Designing a minibinder against a GYD domain protein

The target is a GYD domain protein from unclassified Betaproteobacteria.

Target sequence: MAKYLIVATYTADGMKGVLREGGSARRSTIADIVKNLDGSLEAFYFAFGVNDVYSIVDLPDNVTAAAMAMHISAAGMCRCDVTALLTPEEIDKSARTKMWFRPPGA

Starting binder sequence: SDVNFKLLLNVTMAVKRPRPRLVLLVWLRALIRKSARENGGTMSKEDKKILKKAQKEIKKLKKKLAKEGDKKTLAYIKKIEAAQ

Every structure and binding outcome described here comes from computational prediction, not from measurement.

Round 1. What happens with L8H, which puts a histidine in the binder's first helix?

Result: a large predicted loss. The original leucine rests against target M70 and H71, and with histidine the binder has no reliable placement on the target. A polar ring is probably a poor substitute for a hydrocarbon side chain on this patch. The starting design remains the running best.

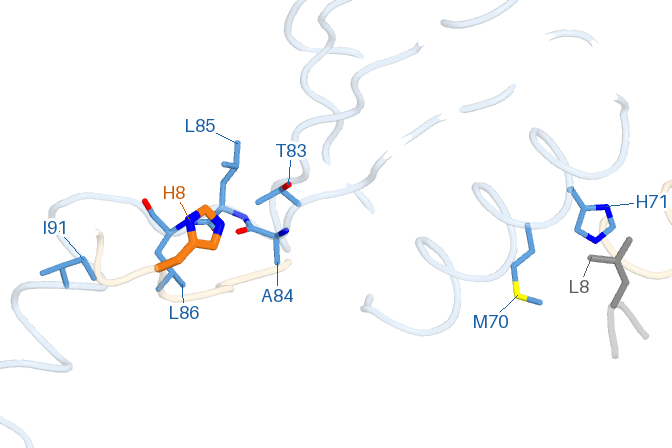
L8H overlaid on the earlier pose near target M70 and H71, with the old side chain gray, the new one orange and target residues blue. Here and below, any dashes link polar atoms that lie close in one sampled model; a bond that most other predictions lack is treated as absent in the text.

Round 2. How does arginine fare at the same position, as L8R?

Result: computed binding goes down sharply. Again no dependable binding mode emerges. Arginine has a long hydrocarbon stem but ends in a charge, so both rounds suggest that the surface at target M70 and H71 prefers a nonpolar partner. The binder keeps L8.

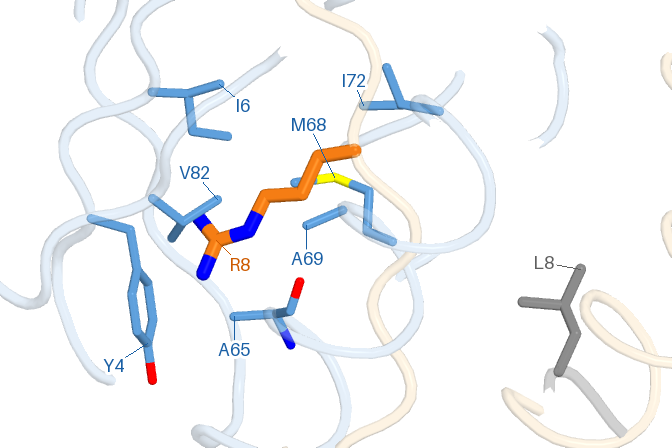
L8R overlaid on the earlier pose, with target residues including M68, A69 and I72.

Round 3. What comes of R17T/W27F/Y76F, which alters the loop after the first helix along with the second and fourth helices?

Result: the predicted loss is large. In the running best, binder R17 lies against target D38 and P60 and forms a salt bridge with D38. Binder W27 meets target I33 and H71, while binder Y76 meets target D32 and N36. After the mutations the binder shifts, and none of the new residues holds a stable contact. Losing the charge pair and shrinking the tryptophan ring could both matter, but their effects cannot be separated. The set is dropped.

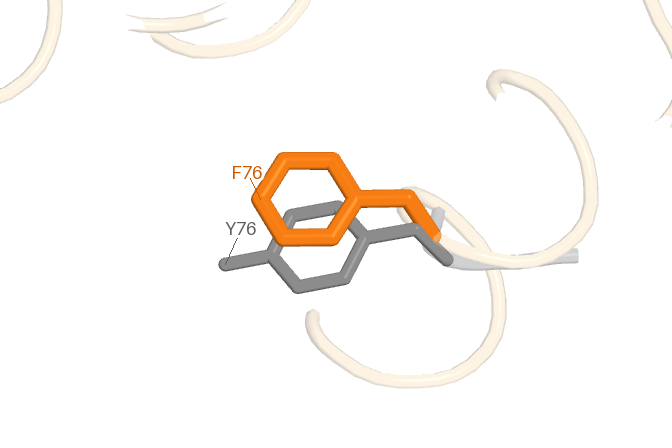
Y76F, with the old binder overlaid on the new pose and no target residue near enough to draw.

Round 4. What about L24F/L31D/Y76F, in the second and fourth helices?

Result: a predicted gain. Binder L24 reaches target L37 and H71, whereas F24 also reaches T64, A67 and M68. Binder F76 keeps the tyrosine's contacts with target D32 and N36 and adds I33. Binder D31 only grazes target H71, A74 and A75, giving up the leucine's packing on the alanines. Elsewhere, binder L8 picks up target A74 and binder R19 settles against target D38, while binder L7 leaves target M70.

The broad phenylalanine ring at 24 plausibly fills a largely nonpolar surface better than leucine does, although no mutation is tested alone. All three enter the new running best.

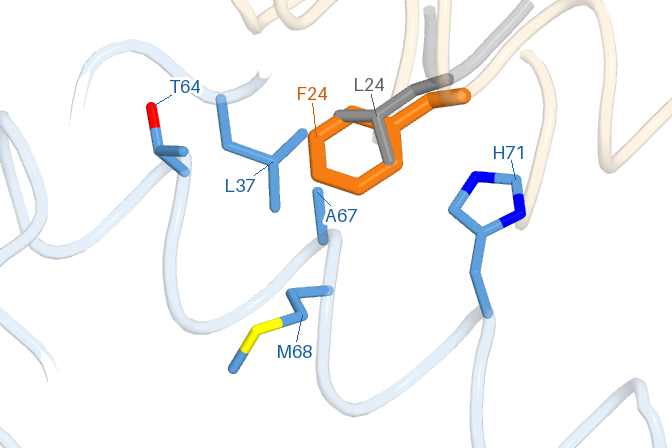
L24F among target L37, T64, A67, M68 and H71.

Round 5. Which way does binding move with R17E/K34R/K79W, in the loop and the second and fourth helices?

Result: computed binding goes far down. Binder E17 puts a negative charge beside target D38, where arginine offered a salt bridge. Binder W79 gives up the lysine's salt bridge to target D32 and merely brushes target T29. Binder R34, like the lysine, hardly reaches target A75, and binder R19 loses its packing on target D38. Removing positive partners from these target aspartates is a likely cause. The round 4 design stands.

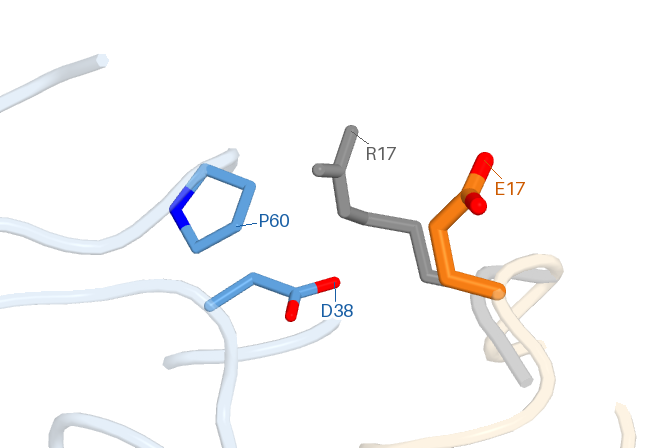
R17E beside target D38 and P60.

Round 6. What does K34R do by itself?

Result: predicted binding is essentially unchanged. Either positive side chain only skims target A75, so the swap has little to act on. This suggests that the previous loss comes from R17E, K79W or both. The binder retains K34.

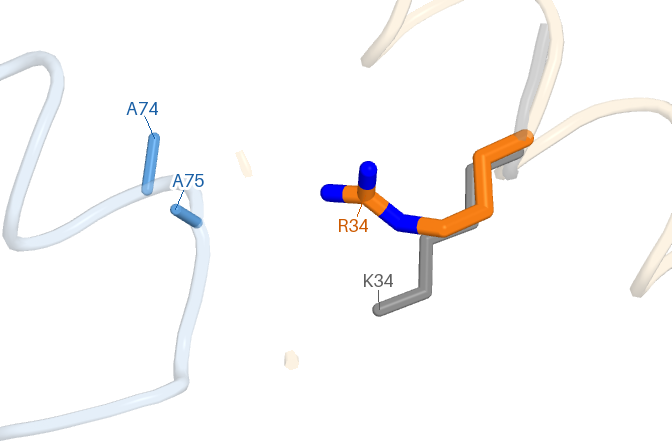
K34R near target A74 and A75.

Round 7. What follows from L8Q/T12V/R17Y, in the first helix and the loop after it?

Result: a large predicted loss. Binder Q8 holds target M70 but lets go of H71 and A74. Valine resembles threonine in shape but lacks its hydroxyl, and the hydrogen bond from binder position 12 to target H71 disappears. Binder Y17 rests on target P60 without the salt bridge to D38.

Binder L7 regains target M70, but binder V23 loses target N36, and binder F76 loses target D32 and I33. The cost seems to be spread across packing and polar pairing, and nothing is carried forward.

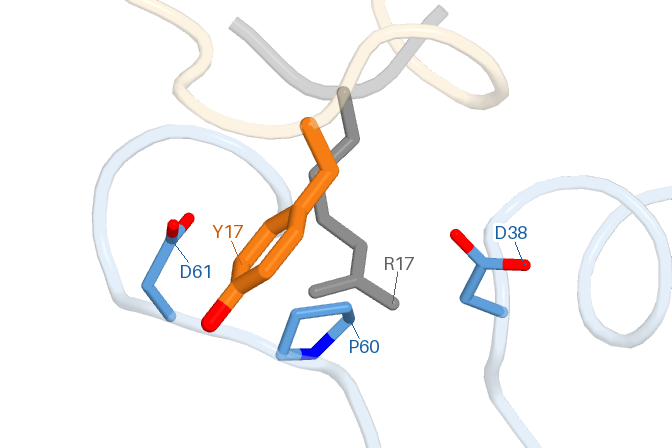
R17Y with target D38, P60 and D61.

Round 8. How do the second and fourth helices respond to V23D/F24N/F76E?

Result: computed binding drops steeply. In the running best, binder V23 covers target N36 and L37, binder F24 fills the patch around target A67 and M68, and binder F76 lies over target D32, I33 and N36. The variant cannot be placed with confidence. Replacing these nonpolar side chains with charged or polar ones probably removes much of the incentive to bury this face away from water. The mutations are discarded.

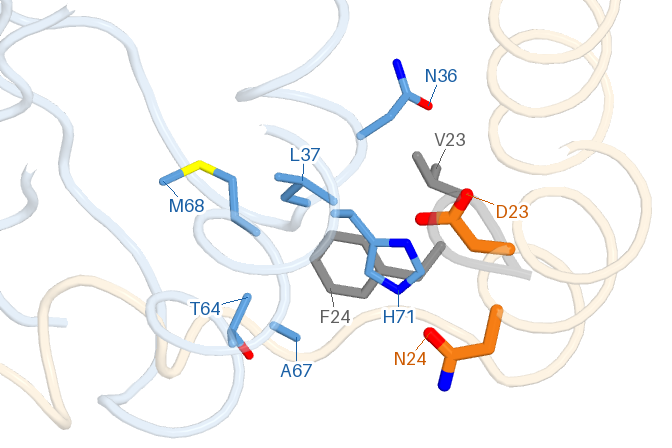
F24N and V23D overlaid on the earlier pose, with target N36, L37, T64, A67, M68 and H71.

Round 9. What is the effect of D2N, near the binder's amino terminus?

Result: no appreciable change in computed binding. Neither aspartate nor asparagine makes a lasting target contact from this loop, so the charge appears to matter little. The running best still dates from round 4.

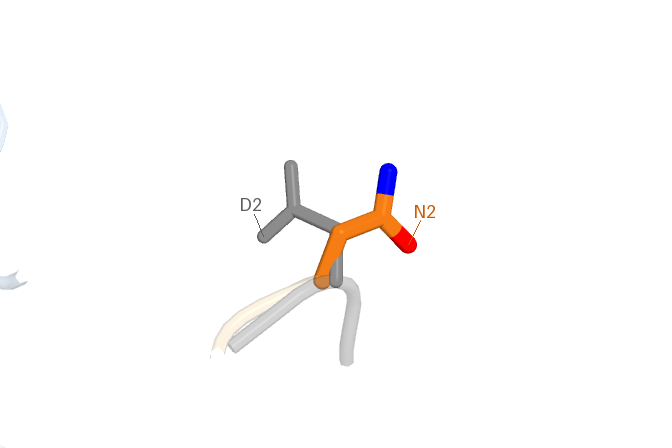
D2N, with no target residue close enough to show.

Round 10. Where does L7A/V11I/K72E, in the first and fourth helices, take the design?

Result: computed binding goes up. Binder K72 has no stable target partner, but E72 forms a salt bridge with target K35. Binder I11 sits on target A67 and M70 as valine did, with a little more hydrocarbon to offer. Binder A7 lightly touches target M70, where the leucine had no consistent contact. The new charge pair is an appealing explanation, though a closer fit of the first helix may contribute. All three mutations join the running best.

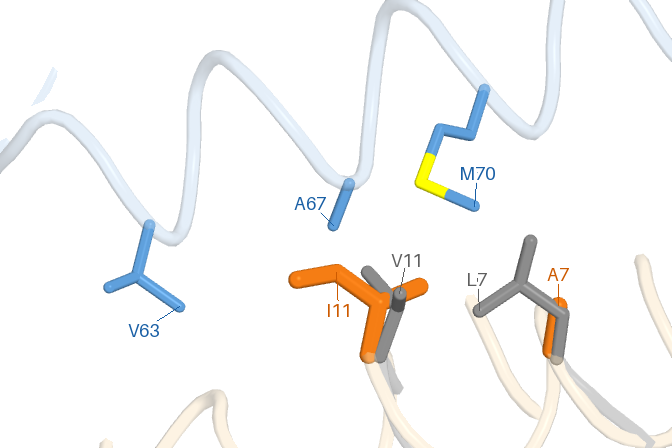
V11I and L7A beside target V63, A67 and M70.

Round 11. What should we expect of R19Y/V23T/E72T, in the second and fourth helices?

Result: a large predicted loss. Binder R19 contacts target N36 and D38, with a salt bridge to D38 and a hydrogen bond to the backbone of target K35. Tyrosine makes only glancing contact with N36 and D38. Binder T23 keeps target L37 but loses N36, and binder T72 gives up the salt bridge to target K35. The bridge from binder K79 to target D32 also goes. The polar network along this stretch of the target seems to unravel, and the round 10 design stays.

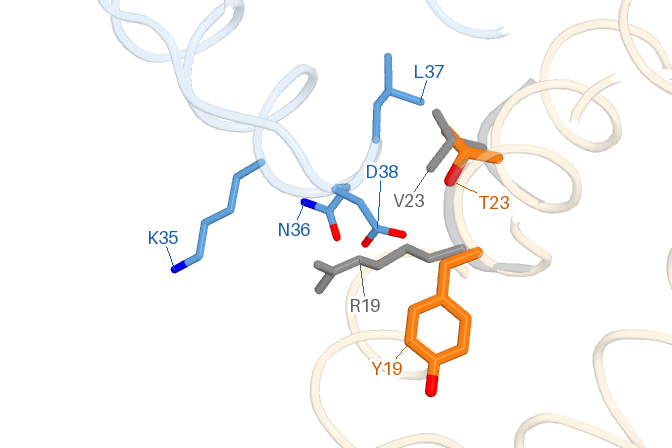
R19Y and V23T with target K35, N36, L37 and D38.

Round 12. What happens when T73G removes a side chain from the fourth helix?

Result: a predicted gain, attributable to this single mutation. Threonine and glycine both make only marginal contact with target N36. The visible change is at binder R19, which gains a hydrogen bond to target N36 while losing its bond to the target K35 backbone and its packing and salt bridge with target D38. These contacts do not readily explain the gain. G73 becomes part of the running best.

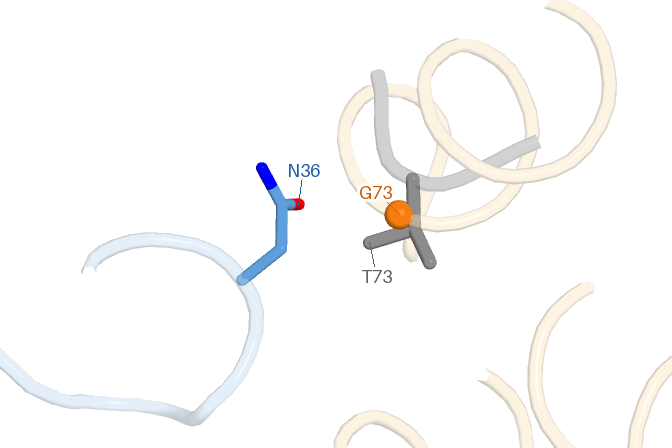
T73G next to target N36.

Round 13. How does F24L/W27N/L28N, all within the second helix, compare?

Result: computed binding goes down. Binder L24 retains target L37 and H71 but no longer reaches T64, A67 or M68. Binder N27 trades the tryptophan's packing on target I33 and H71 for a hydrogen bond to H71, and binder N28 sits more firmly on that histidine than leucine did. The new contacts apparently fail to repay the loss of aromatic surface, and the set is not kept.

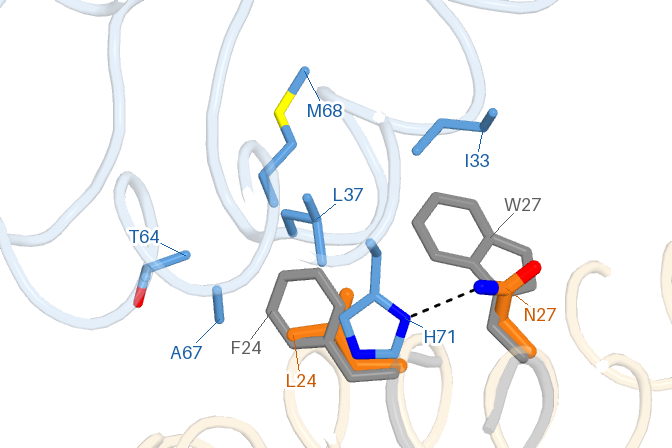
F24L and W27N with target I33, L37, T64, A67, M68 and H71.

Round 14. What does L8N/R17I/W27M do across the first helix, loop and second helix?

Result: the predicted loss is large. The variant has no trustworthy pose, so only the old contacts can guide us: binder L8 on target M70, H71 and A74, binder R17 paired with target D38, and binder W27 on target I33 and H71. A polar residue at binder position 8 may be enough, judging from rounds 1 and 2, but the other mutations could add to the cost. The running best is unchanged.

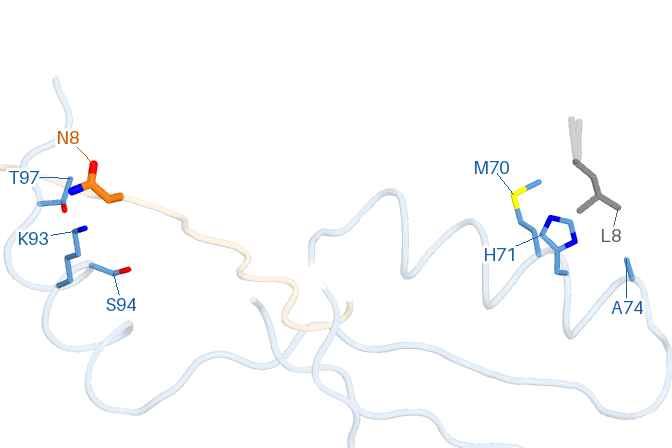
L8N overlaid on the earlier pose, with target residues including M70, H71 and A74.

Round 15. What about I11H/A14P/R17Q, in the first helix and adjoining loop?

Result: computed binding falls a long way. Beforehand, binder I11 lies on target A66, A67 and M70, and binder A14 just brushes target V63. Afterward, no placement is convincing. Histidine brings polarity to a nonpolar patch, proline lacks the backbone hydrogen that a helix uses for bonding, and glutamine cannot form a salt bridge with target D38. Any of these could contribute, and none is adopted.

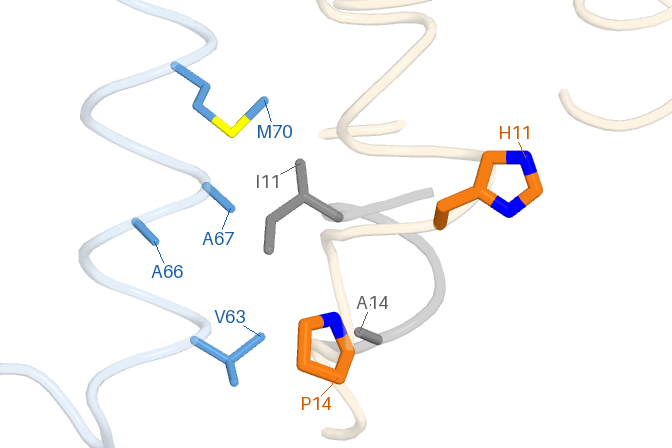
I11H and A14P overlaid on the earlier pose, with target V63, A66, A67 and M70.

Round 16. What is the outcome of R17G/V23A/F24L, in the loop and second helix?

Result: a large predicted loss. Binder G17 has no side chain to pair with target D38 and scarcely touches it. Binder A23 loses the valine's hold on target L37, and binder L24 again covers only target L37 and H71. Each side chain is smaller, which probably leaves the interface underfilled as well as short of a charge pair. The round 12 design holds.

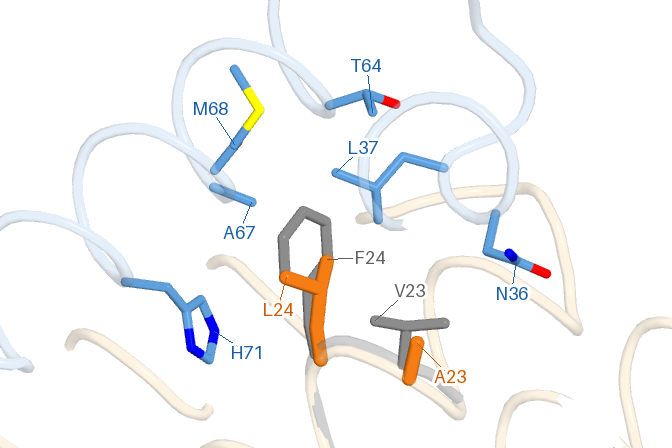
F24L and V23A with target N36, L37, T64, A67, M68 and H71.

Round 17. How does the same region respond to R17S/P20A/F24L?

Result: computed binding goes down. Binder S17 makes a hydrogen bond to target D38 in place of the arginine's salt bridge and packing. Binder A20 keeps target L37 but loses the proline's contact with D38, and binder L24 gives up target T64, A67 and M68. Retaining a polar link to D38, along with binder V23, may explain why the loss is milder than in round 16. These mutations are also set aside.

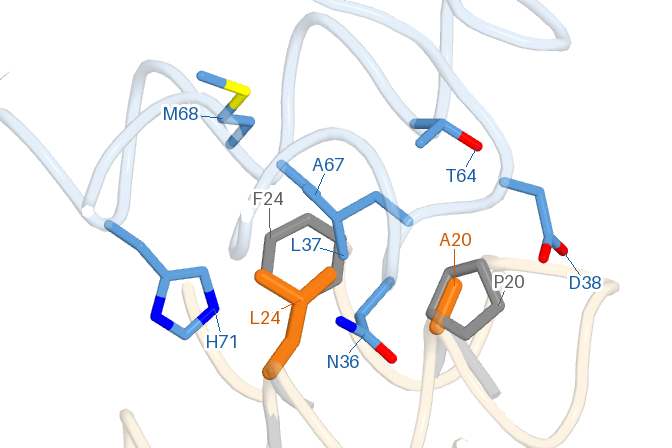
F24L and P20A with target N36, L37, D38, T64, A67, M68 and H71.

The best design overall is the one from round 12. It carries L7A/V11I/L24F/L31D/K72E/T73G/Y76F, with a confidently modelled interface and a large predicted gain over the start.

Final binder sequence: SDVNFKALLNITMAVKRPRPRLVFLVWLRADIRKSARENGGTMSKEDKKILKKAQKEIKKLKKKLAKEGDKEGLAFIKKIEAAQ

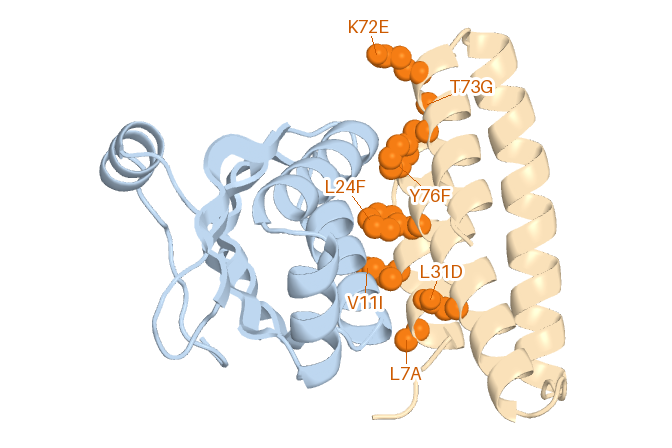
The final complex, with the target pale blue, the binder pale orange and side chains that differ from the start as orange spheres.

So what does this target want from a binder? The predictions favor a nonpolar core against the target's helices. That means leucine at binder position 8 on target M70, H71 and A74, and a branched hydrocarbon at 11 on target A66, A67 and M70. It also means broad aromatics at binder positions 24, 27 and 76: F24 spanning target L37, T64, A67, M68 and H71, W27 on target I33 and H71, and F76 on target D32, I33 and N36. Binder P20 and V23 add cover over target L37. Of these preferences, only L8 is tested in isolation.

Around that core, the predictions favor matched polar partners: binder R17 with target D38, binder K79 with target D32, binder E72 with target K35, and hydrogen bonds from binder T12 and R19 to target H71 and N36, respectively. They also favor glycine at binder position 73, for unclear reasons, and are indifferent to the modest swaps tried at 2 and 34. They disfavor polar or charged residues in the core, smaller replacements for its aromatics, and combinations that remove or reverse the charge at binder position 17.